Mutating a nanobody against an actinomycete glyoxalase-like protein

The target was a glyoxalase-like domain-containing protein from Actinomycetes, possibly a single domain of the full protein. Its site consisted mostly of loops, with some strand residues alongside.

Target sequence: MATRLVQVNMKARNDSALGRFWAEALGWGMDSEGPGVTNLEPVGFTYPDPAAVCIDIIARPEAKTVKNRVHLDLATTSTAHQAELVARLRKLGATLADVGQGDVPWRVMADPEGNEFCLLAPR

Starting nanobody (VHH): EVQLVESGGGLVQAGGSLRLFCAASGFTVDFLIQAWLRQAPGKRREWVALIFKDGGLSYADSVKDRFTISRDNAKNTVSLQMNSLKPEDTAIYFCARYLTYIHALWGQGTQVTVSS

Structure prediction before any mutation:
């Protein structure tokens, strides 16, 4: 039997705030699973889903002091979708990041906890 | 040492063609994102053509149907065929490689000048 990836866990100082951010970024549902735990699931997800993963965001008091070694890439469906999502995520506390990539069709961003991720251009 | 070295730039008349070459050393060009970007005077360095990791191609609207990016794995090179050149194509052209979308390596650039 092969192993399956069923869930990714993220740490945040404010789990519900980061949860609202990633729910918006992914178009997923959001729910509390208890104090300091916010769960994000794709629409129609039933844990553990054989074809999908979910995200838990877990409250921790520690500040991020080093870069994460895991980087998420999100696909977008159109240039309009990408641009609209950038604007919405910036209102939720995202920043555009310049890591020397030049003016490319994807967007390197940081979430409100400082985690870098990309919004990819449509292909 | 990892390097990208561009060549093939020069002066060309509007409507003409040029082919740029990018030689890679210290890594192989397959399975990475390879790109050509350009920087006109007073402007930011902007992409013109990309090869994605899976071999898919993408072009900026301003060069679509005129420029062709290709990869020669045997020679470890990436090239840019530029046809129907216009004065607004005048720029320094840079080859780039990305590990994923964020770890760019740049060449030194090659000047392309398109006279009217």
């Amino acid at each position: 039997m092969a192993t399956r990836l069923v869930q990714v866990n993220m740490k945040a100082r404010n789990d519900s705030a980061l949860g609202r951010f990633w729910a918006e970024a992914l178009g997923w549902g959001m729910d509390s699973e208890g104090p300091g735990v916010t769960n994000l699931e794709p629409v129609g997800f039933t844990y553990p889903d054989p074809a999908a993963v979910c995200i838990d965001i877990i409250a921790r008091p520690e500040a991020k002091t080093v870069k994460n070694r895991v980087h998420l890439d999100l696909a977008t469906t159109s240039t309009a979708h990408q641009a609209e999502l950038v604007a919405r995520l910036r209102k939720l506390g995202a920043t555009l990041a310049d890591v020397g990539q030049g003016d490319v069709p994807w967007r390197v961003m940081a979430d409100p906890e400082g985690n870098e991720f990309c919004l990819l251009a449509p292909r | 040492e990892v390097q990208l070295v561009e060549s093939g730039g020069g002066l060309v008349q509007a409507g003409g063609s040029l082919r740029l070459f990018c030689a890679a050393s210290g890594f192989t060009v397959d399975f990475l994102i390879q790109a050509w970007l350009r920087q006109a005077p007073g402007k930011r360095r902007e992409w013109v053509a990309l090869i994605f990791k899976d071999g898919g191609l993408s072009y900026a609207d301003s060069v679509k149907d005129r420029f062709t990016i290709s990869r020669d794995n045997a020679k470890n090179t990436v090239s840019l065929q530029m046809n129907s050149l216009k004065p607004e194509d005048t720029a320094i052209y840079f080859c780039a490689r990305y590990l994923t979308y964020i770890h760019a390596l740049w060449g030194q650039g090659t000047q392309v000048t398109v006279s009217s």

Numbering ran sequentially along each chain, without an antibody scheme. All structures were generated by a model, and binding effects were predicted from their interfaces rather than measured.

The site comprised target loop residues H71, D98 through W106, L120 and R123, and strand residues D73, V108 and C118. The nanobody reached it through CDR2, CDR3 and its framework, where R44 formed a salt bridge with target D103, and R45 and W47 made backbone hydrogen bonds to that residue's backbone. Each mutant was made from, and compared with, the incumbent, the best design so far.

The first mutation was Y to F at position 98, in CDR3. The tyrosine had packed against target Q101, V104 and W106 and hydrogen-bonded to the Q101 backbone. The mutant was a poorer predicted binder. Phenylalanine kept the packing but lost the hydrogen bond, suggesting that the hydroxyl was useful.

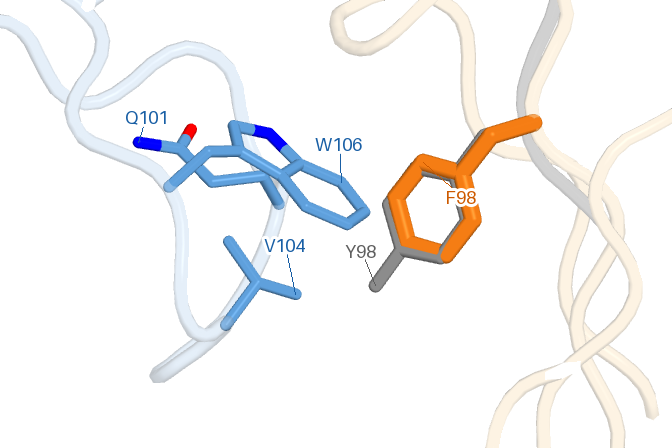
Y to F at position 98 beside target Q101, V104 and W106, with the old side chain gray, the new one orange and target residues blue. These views use one predicted model apiece and draw its polar contacts as dashes; the text follows the consensus of the predictions, so the two can differ.

Next came H to D at position 103, a CDR3 residue with no steady target contact. This was predicted to strengthen binding, and the mutant became the incumbent. The aspartate made no steady contact either, so the contacts did not explain the gain.

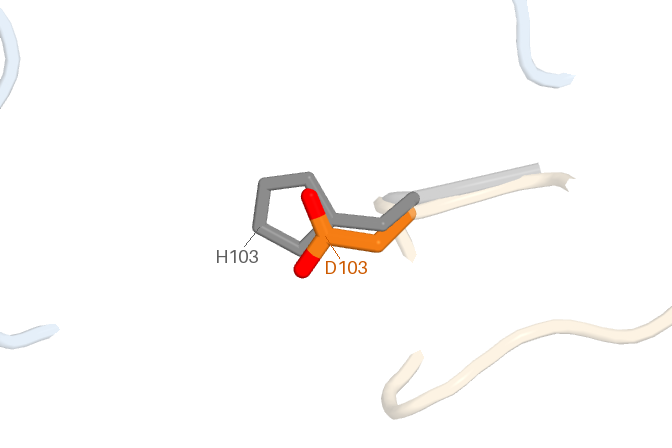
H to D at position 103, with no target residue close enough to draw.

One mutant combined D to Y at position 54, in CDR2, with Y to E at position 101, in CDR3. The aspartate had formed a salt bridge with target R123. The tyrosine had packed against target D73, W106 and L120, with its backbone hydrogen-bonded to W106. The pair was predicted to be strongly deleterious. Binder Y54 found no steady partner, and E101 kept the W106 and L120 contacts but put a negative charge near D73. Binder F52 gained contact with target A121. The lost salt bridge and the repulsion were both plausible causes, but could not be separated.

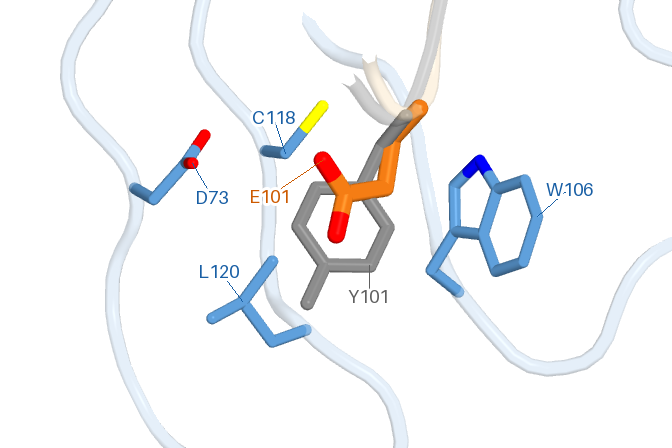
Y to E at position 101, with target D73, W106, C118 and L120.

In CDR2, F to Y at position 52 was paired with G to F at position 56. The original phenylalanine had rested against target R123, which the glycine only grazed. This mutant was a better predicted binder and replaced the incumbent, keeping binder D103. The new F56 packed against R123, while Y52 lightly brushed target P105, W106, A121 and R123. An aromatic ring can lie favorably along an arginine, but neither mutation could be credited alone.

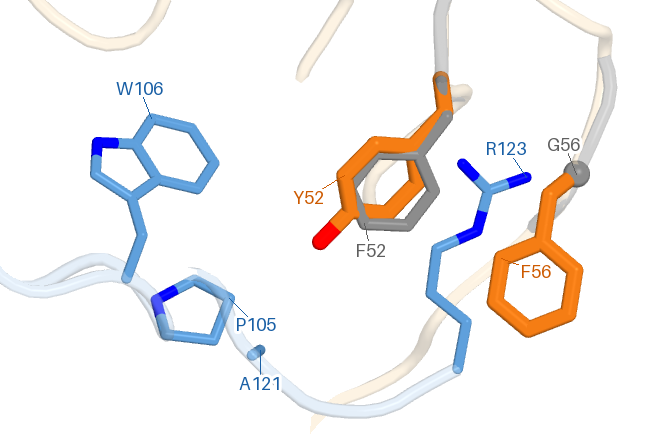
F to Y at position 52 and G to F at position 56, with target P105, W106, A121 and R123.

Y to R at position 98 replaced the ring that lay against target Q101, V104 and W106. Binding was predicted to weaken sharply. The mutant could not be placed on the target with confidence, leaving its contacts unknown. A flexible, charged side chain was probably a poor substitute among these largely nonpolar neighbors.

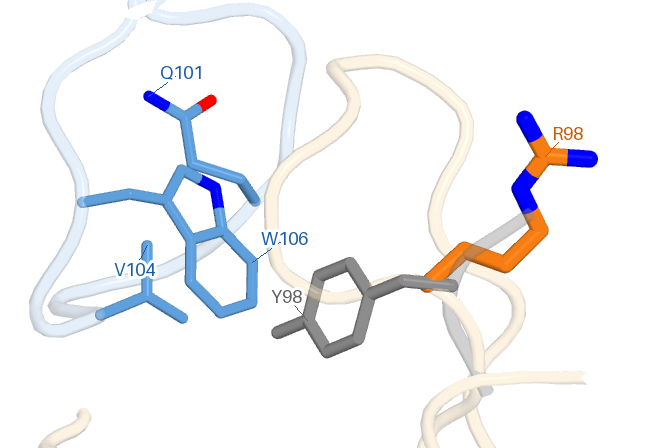
Y to R at position 98, laid onto the earlier design's pose, with target Q101, V104 and W106.

D to L at position 54 changed the salt-bridge partner of target R123, this time on its own. The mutation was predicted to be deleterious. Leucine, like tyrosine before it, made no steady contact, so the value of this position seemed to lie in its negative charge.

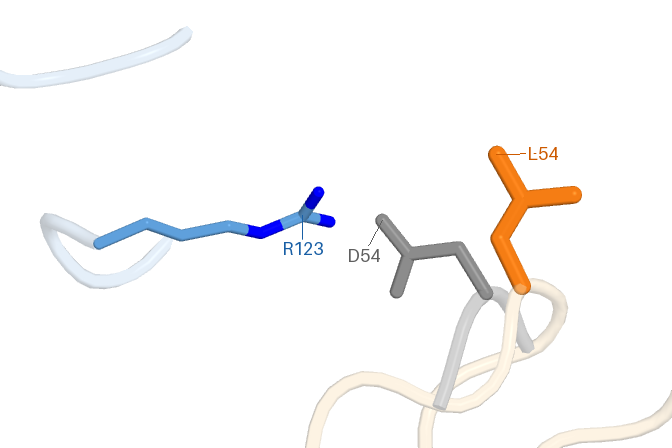
D to L at position 54, with target R123.

The next mutation, Y to A at position 101, replaced the side chain touching target D73, W106 and L120. It gave a poorer predicted binder. Alanine kept the backbone hydrogen bond and touched target W106 and C118, but reached neither D73 nor L120. The backbone bond apparently could not make up for the surface the ring had covered.

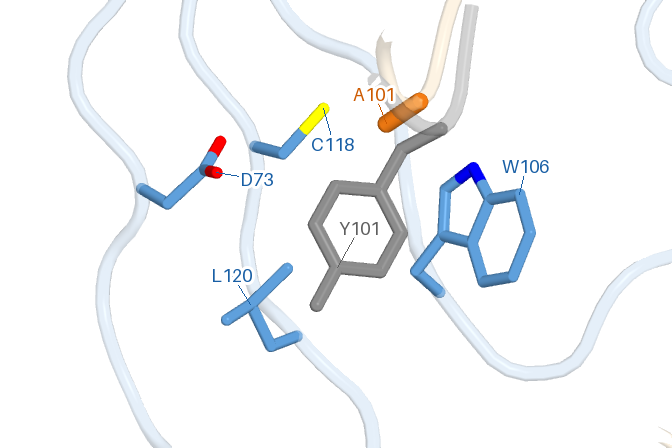
Y to A at position 101, with target D73, W106, C118 and L120.

With Y to L at position 98, an aliphatic group took the place of the ring contacting target Q101, V104 and W106. This was predicted to weaken binding greatly. Leucine touched only W106, and the interface shifted. Binder T100 gained hydrogen bonds to target D73 and W106, and binder Y101 traded target D73 for H71. Binder R44 lost its salt bridge, and binder L50 lost contact with target W106. Hydrophobicity alone did not seem enough to hold the original arrangement.

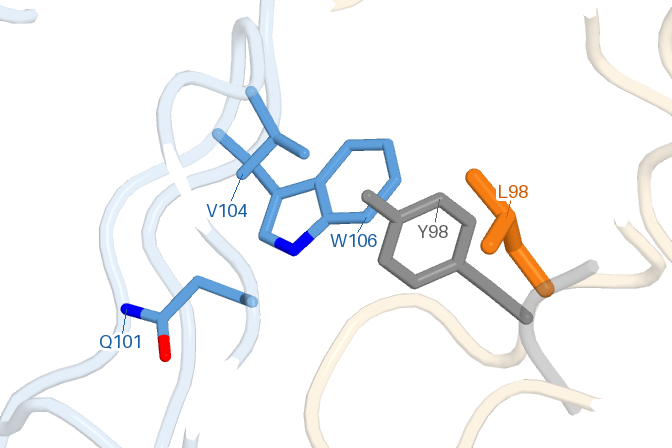
Y to L at position 98, with target Q101, V104 and W106.

F to W at position 56 enlarged the ring resting on target R123. The change was predicted to be neutral, and the incumbent stayed. Tryptophan lay against the same arginine, so the extra ring area apparently added little.

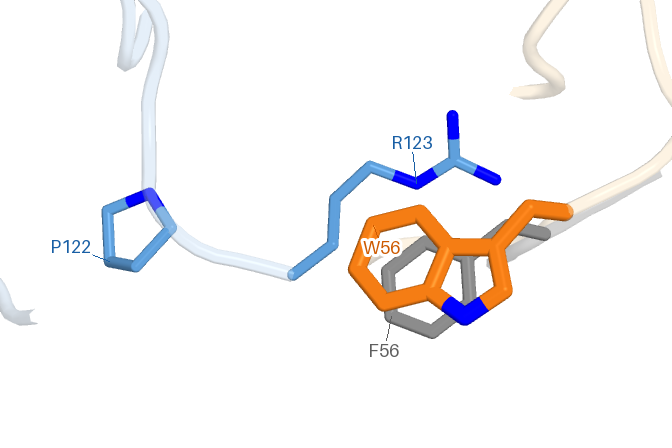
F to W at position 56, with target P122 and R123.

Another mutant carried Y to H at position 98, where tyrosine bonded to the target Q101 backbone and packed against V104 and W106. It was a much poorer predicted binder, and no reliable bound arrangement emerged. Histidine is aromatic and can donate a hydrogen bond, but may have been too short to do both of the tyrosine's jobs.

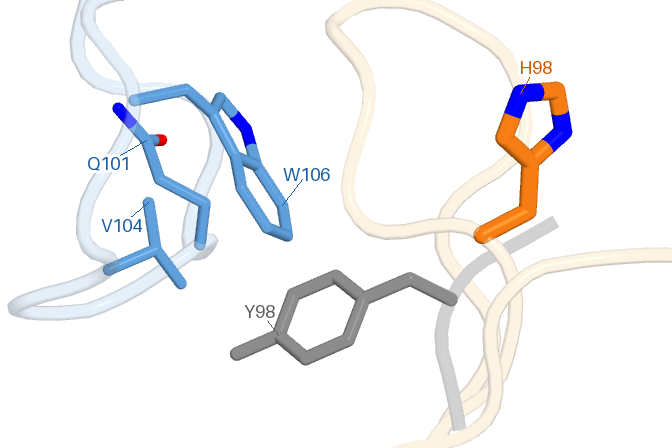
Y to H at position 98, with target Q101, V104 and W106.

F to V at position 56 was then combined with I to L at position 102, in CDR3. The phenylalanine had lain against target R123, and the isoleucine against target H71, V99 and V108. Together they were predicted to be about neutral, and neither was kept. Valine only skimmed R123, while leucine retained H71 and V108 but lost V99. Both positions seemed to have some latitude, although opposing effects could have cancelled.

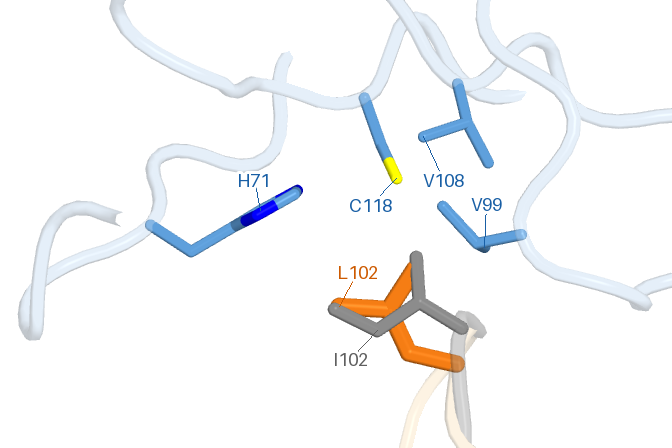
I to L at position 102, with target H71, V99, V108 and C118.

L to E at position 50 altered a CDR2 residue packed against target P105 and W106. A large weakening of binding was predicted. The model gave no dependable placement for this mutant. Burying a carboxylate against proline and tryptophan would probably cost it its water without supplying a charged partner.

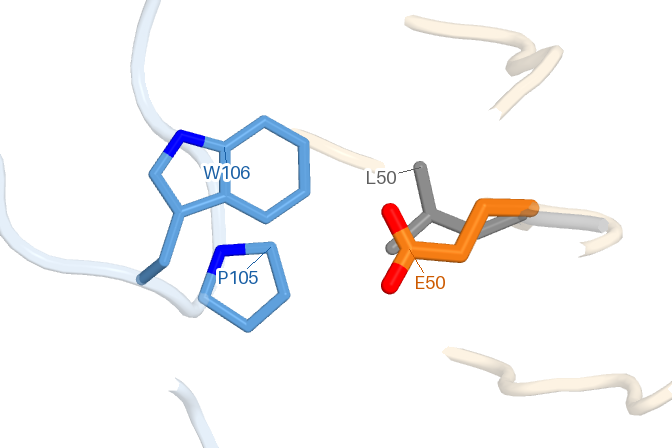
L to E at position 50, laid onto the earlier design's pose, with target P105 and W106.

L to F at position 50 offered target P105 and W106 a larger side chain in place of leucine. This was predicted to be deleterious. Phenylalanine kept both contacts and added target V104, but binder R44 lost its salt bridge and R45 its backbone bond, both to target D103. The added bulk may have pushed the framework off that loop.

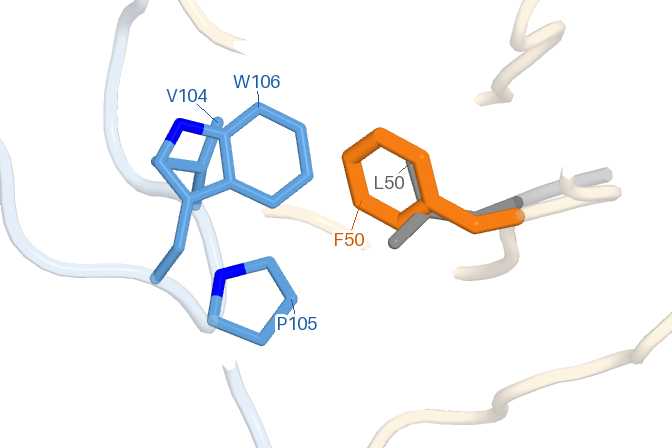
L to F at position 50, with target V104, P105 and W106.

Y to M at position 98 came together with Y to F at position 101. The former tyrosine had contacted target Q101, V104 and W106, and the latter target D73, W106 and L120. The result was a far poorer predicted binder whose position on the target was uncertain. Earlier results made position 98 a likely contributor, and the effect of F101 alone remained unknown.

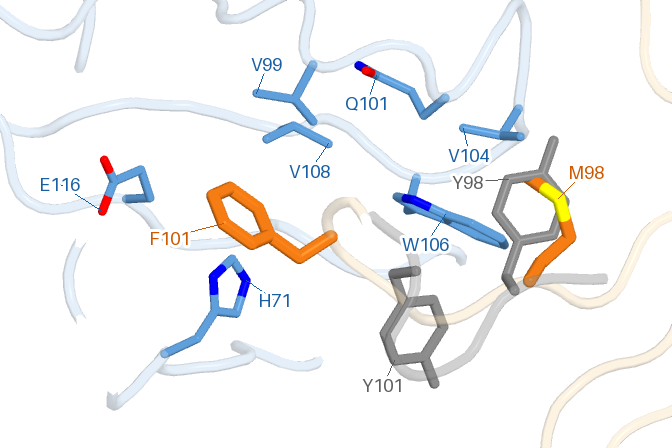
Y to M at position 98 and Y to F at position 101, with target H71, V99, Q101, V104, W106, V108 and E116.

F to R at position 56, beside target R123, was paired with I to L at position 102, beside target H71, V99 and V108. The pair was predicted to weaken binding. Binder L102 again lost V99, and R56 packed against R123, bringing positive charges together. Because the same leucine had been tolerated alongside V56, the arginine was the likely cause, probably through repulsion.

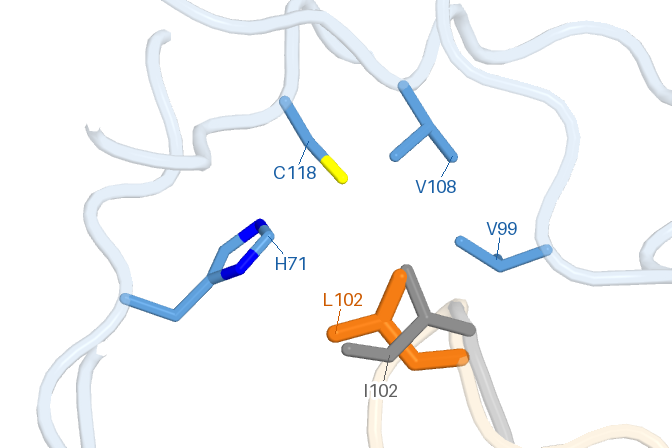
I to L at position 102, with target H71, V99, V108 and C118.

Y to V at position 101 put a branched side chain where the ring had met target D73, W106 and L120. It was predicted to be highly deleterious. Valine kept the backbone bond and touched target W106, C118 and L120, but not D73, and the binder R44 salt bridge disappeared. It fared worse than alanine, so lost size could not be the whole explanation. Branching next to the backbone may have strained the loop.

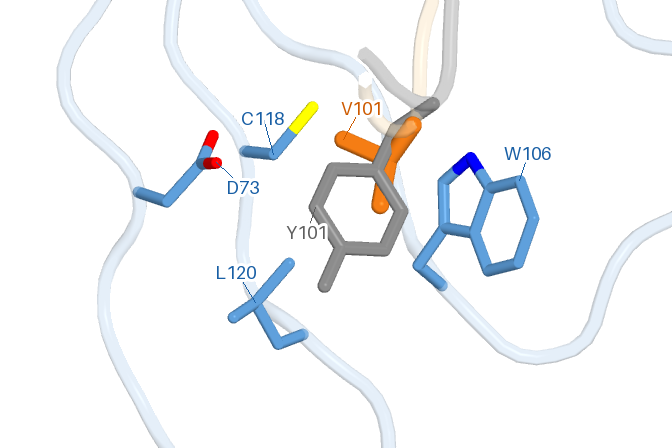
Y to V at position 101, with target D73, W106, C118 and L120.

In CDR1, V to F at position 29 changed a residue with no steady target contact. The mutation was predicted to be beneficial and joined the incumbent. Phenylalanine made no steady contact itself, but binder I33 now packed against target W106, while binder L50 no longer did. The effect was probably indirect, perhaps a repacking of the nanobody's loops.

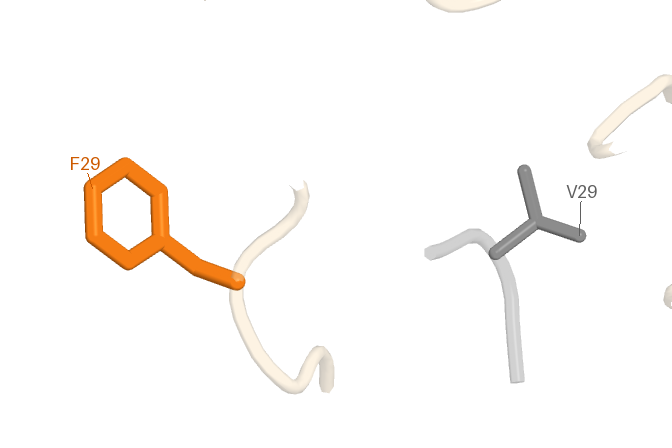
V to F at position 29, with the old binder laid onto the new pose and no target residue close enough to draw.

Y to N at position 98 put a small amide in place of the ring against target Q101, V104 and W106. This mutant was a poorer predicted binder than the new incumbent. Asparagine only brushed W106 and made no bond to Q101, probably for lack of reach. The contacts did not explain why the loss was milder than with leucine, though the incumbent had also changed.

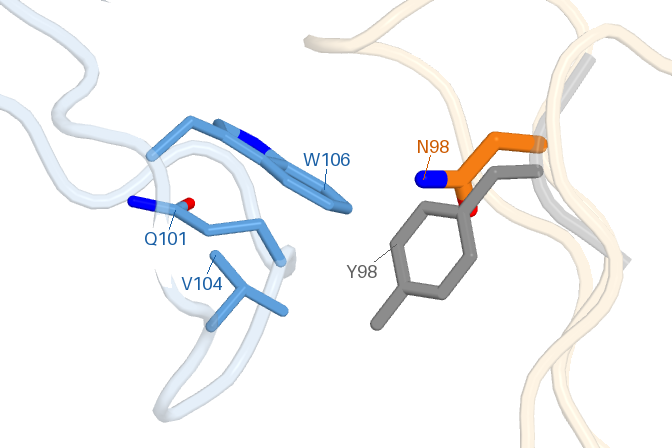
Y to N at position 98, with target Q101, V104 and W106.

The best design carried V to F at position 29, F to Y at position 52, G to F at position 56 and H to D at position 103. It was a far better predicted binder than the start, with a moderately confident modelled interface.

Final nanobody: EVQLVESGGGLVQAGGSLRLFCAASGFTFDFLIQAWLRQAPGKRREWVALIYKDGFLSYADSVKDRFTISRDNAKNTVSLQMNSLKPEDTAIYFCARYLTYIDALWGQGTQVTVSS

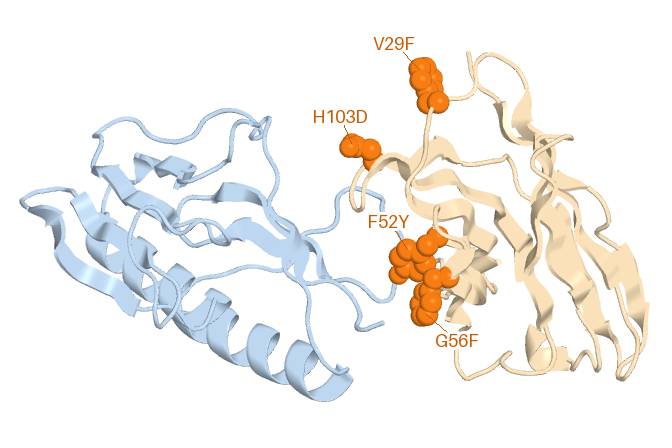
The final complex, with the target pale blue, the binder pale orange and side chains that differ from the start as orange spheres.

Overall, the predictions favored a binder that enclosed the target loop from Q101 to W106. Binder position 98 needed tyrosine, whose ring packed there while its hydroxyl apparently held the Q101 backbone. Position 101 also favored tyrosine, spanning target D73, W106 and L120. Position 50 suited a medium-sized hydrophobic residue against target P105, with binder I33 nearby on target W106. The framework backbone bonds from R45 and W47 to target D103 persisted in the best design, although the R44 salt bridge did not.

Around target R123, the predictions favored aspartate at binder position 54 and an uncharged residue at 56, where phenylalanine and tryptophan did about equally well. Position 102 suited an aliphatic side chain against target H71 and V108. Binder F29 and D103 were favored without any steady target contact. The changes to avoid were replacing Y98, shrinking Y101, removing the charge at 54, adding charge or bulk at 50, and placing like charges beside target R123 or, less certainly, target D73.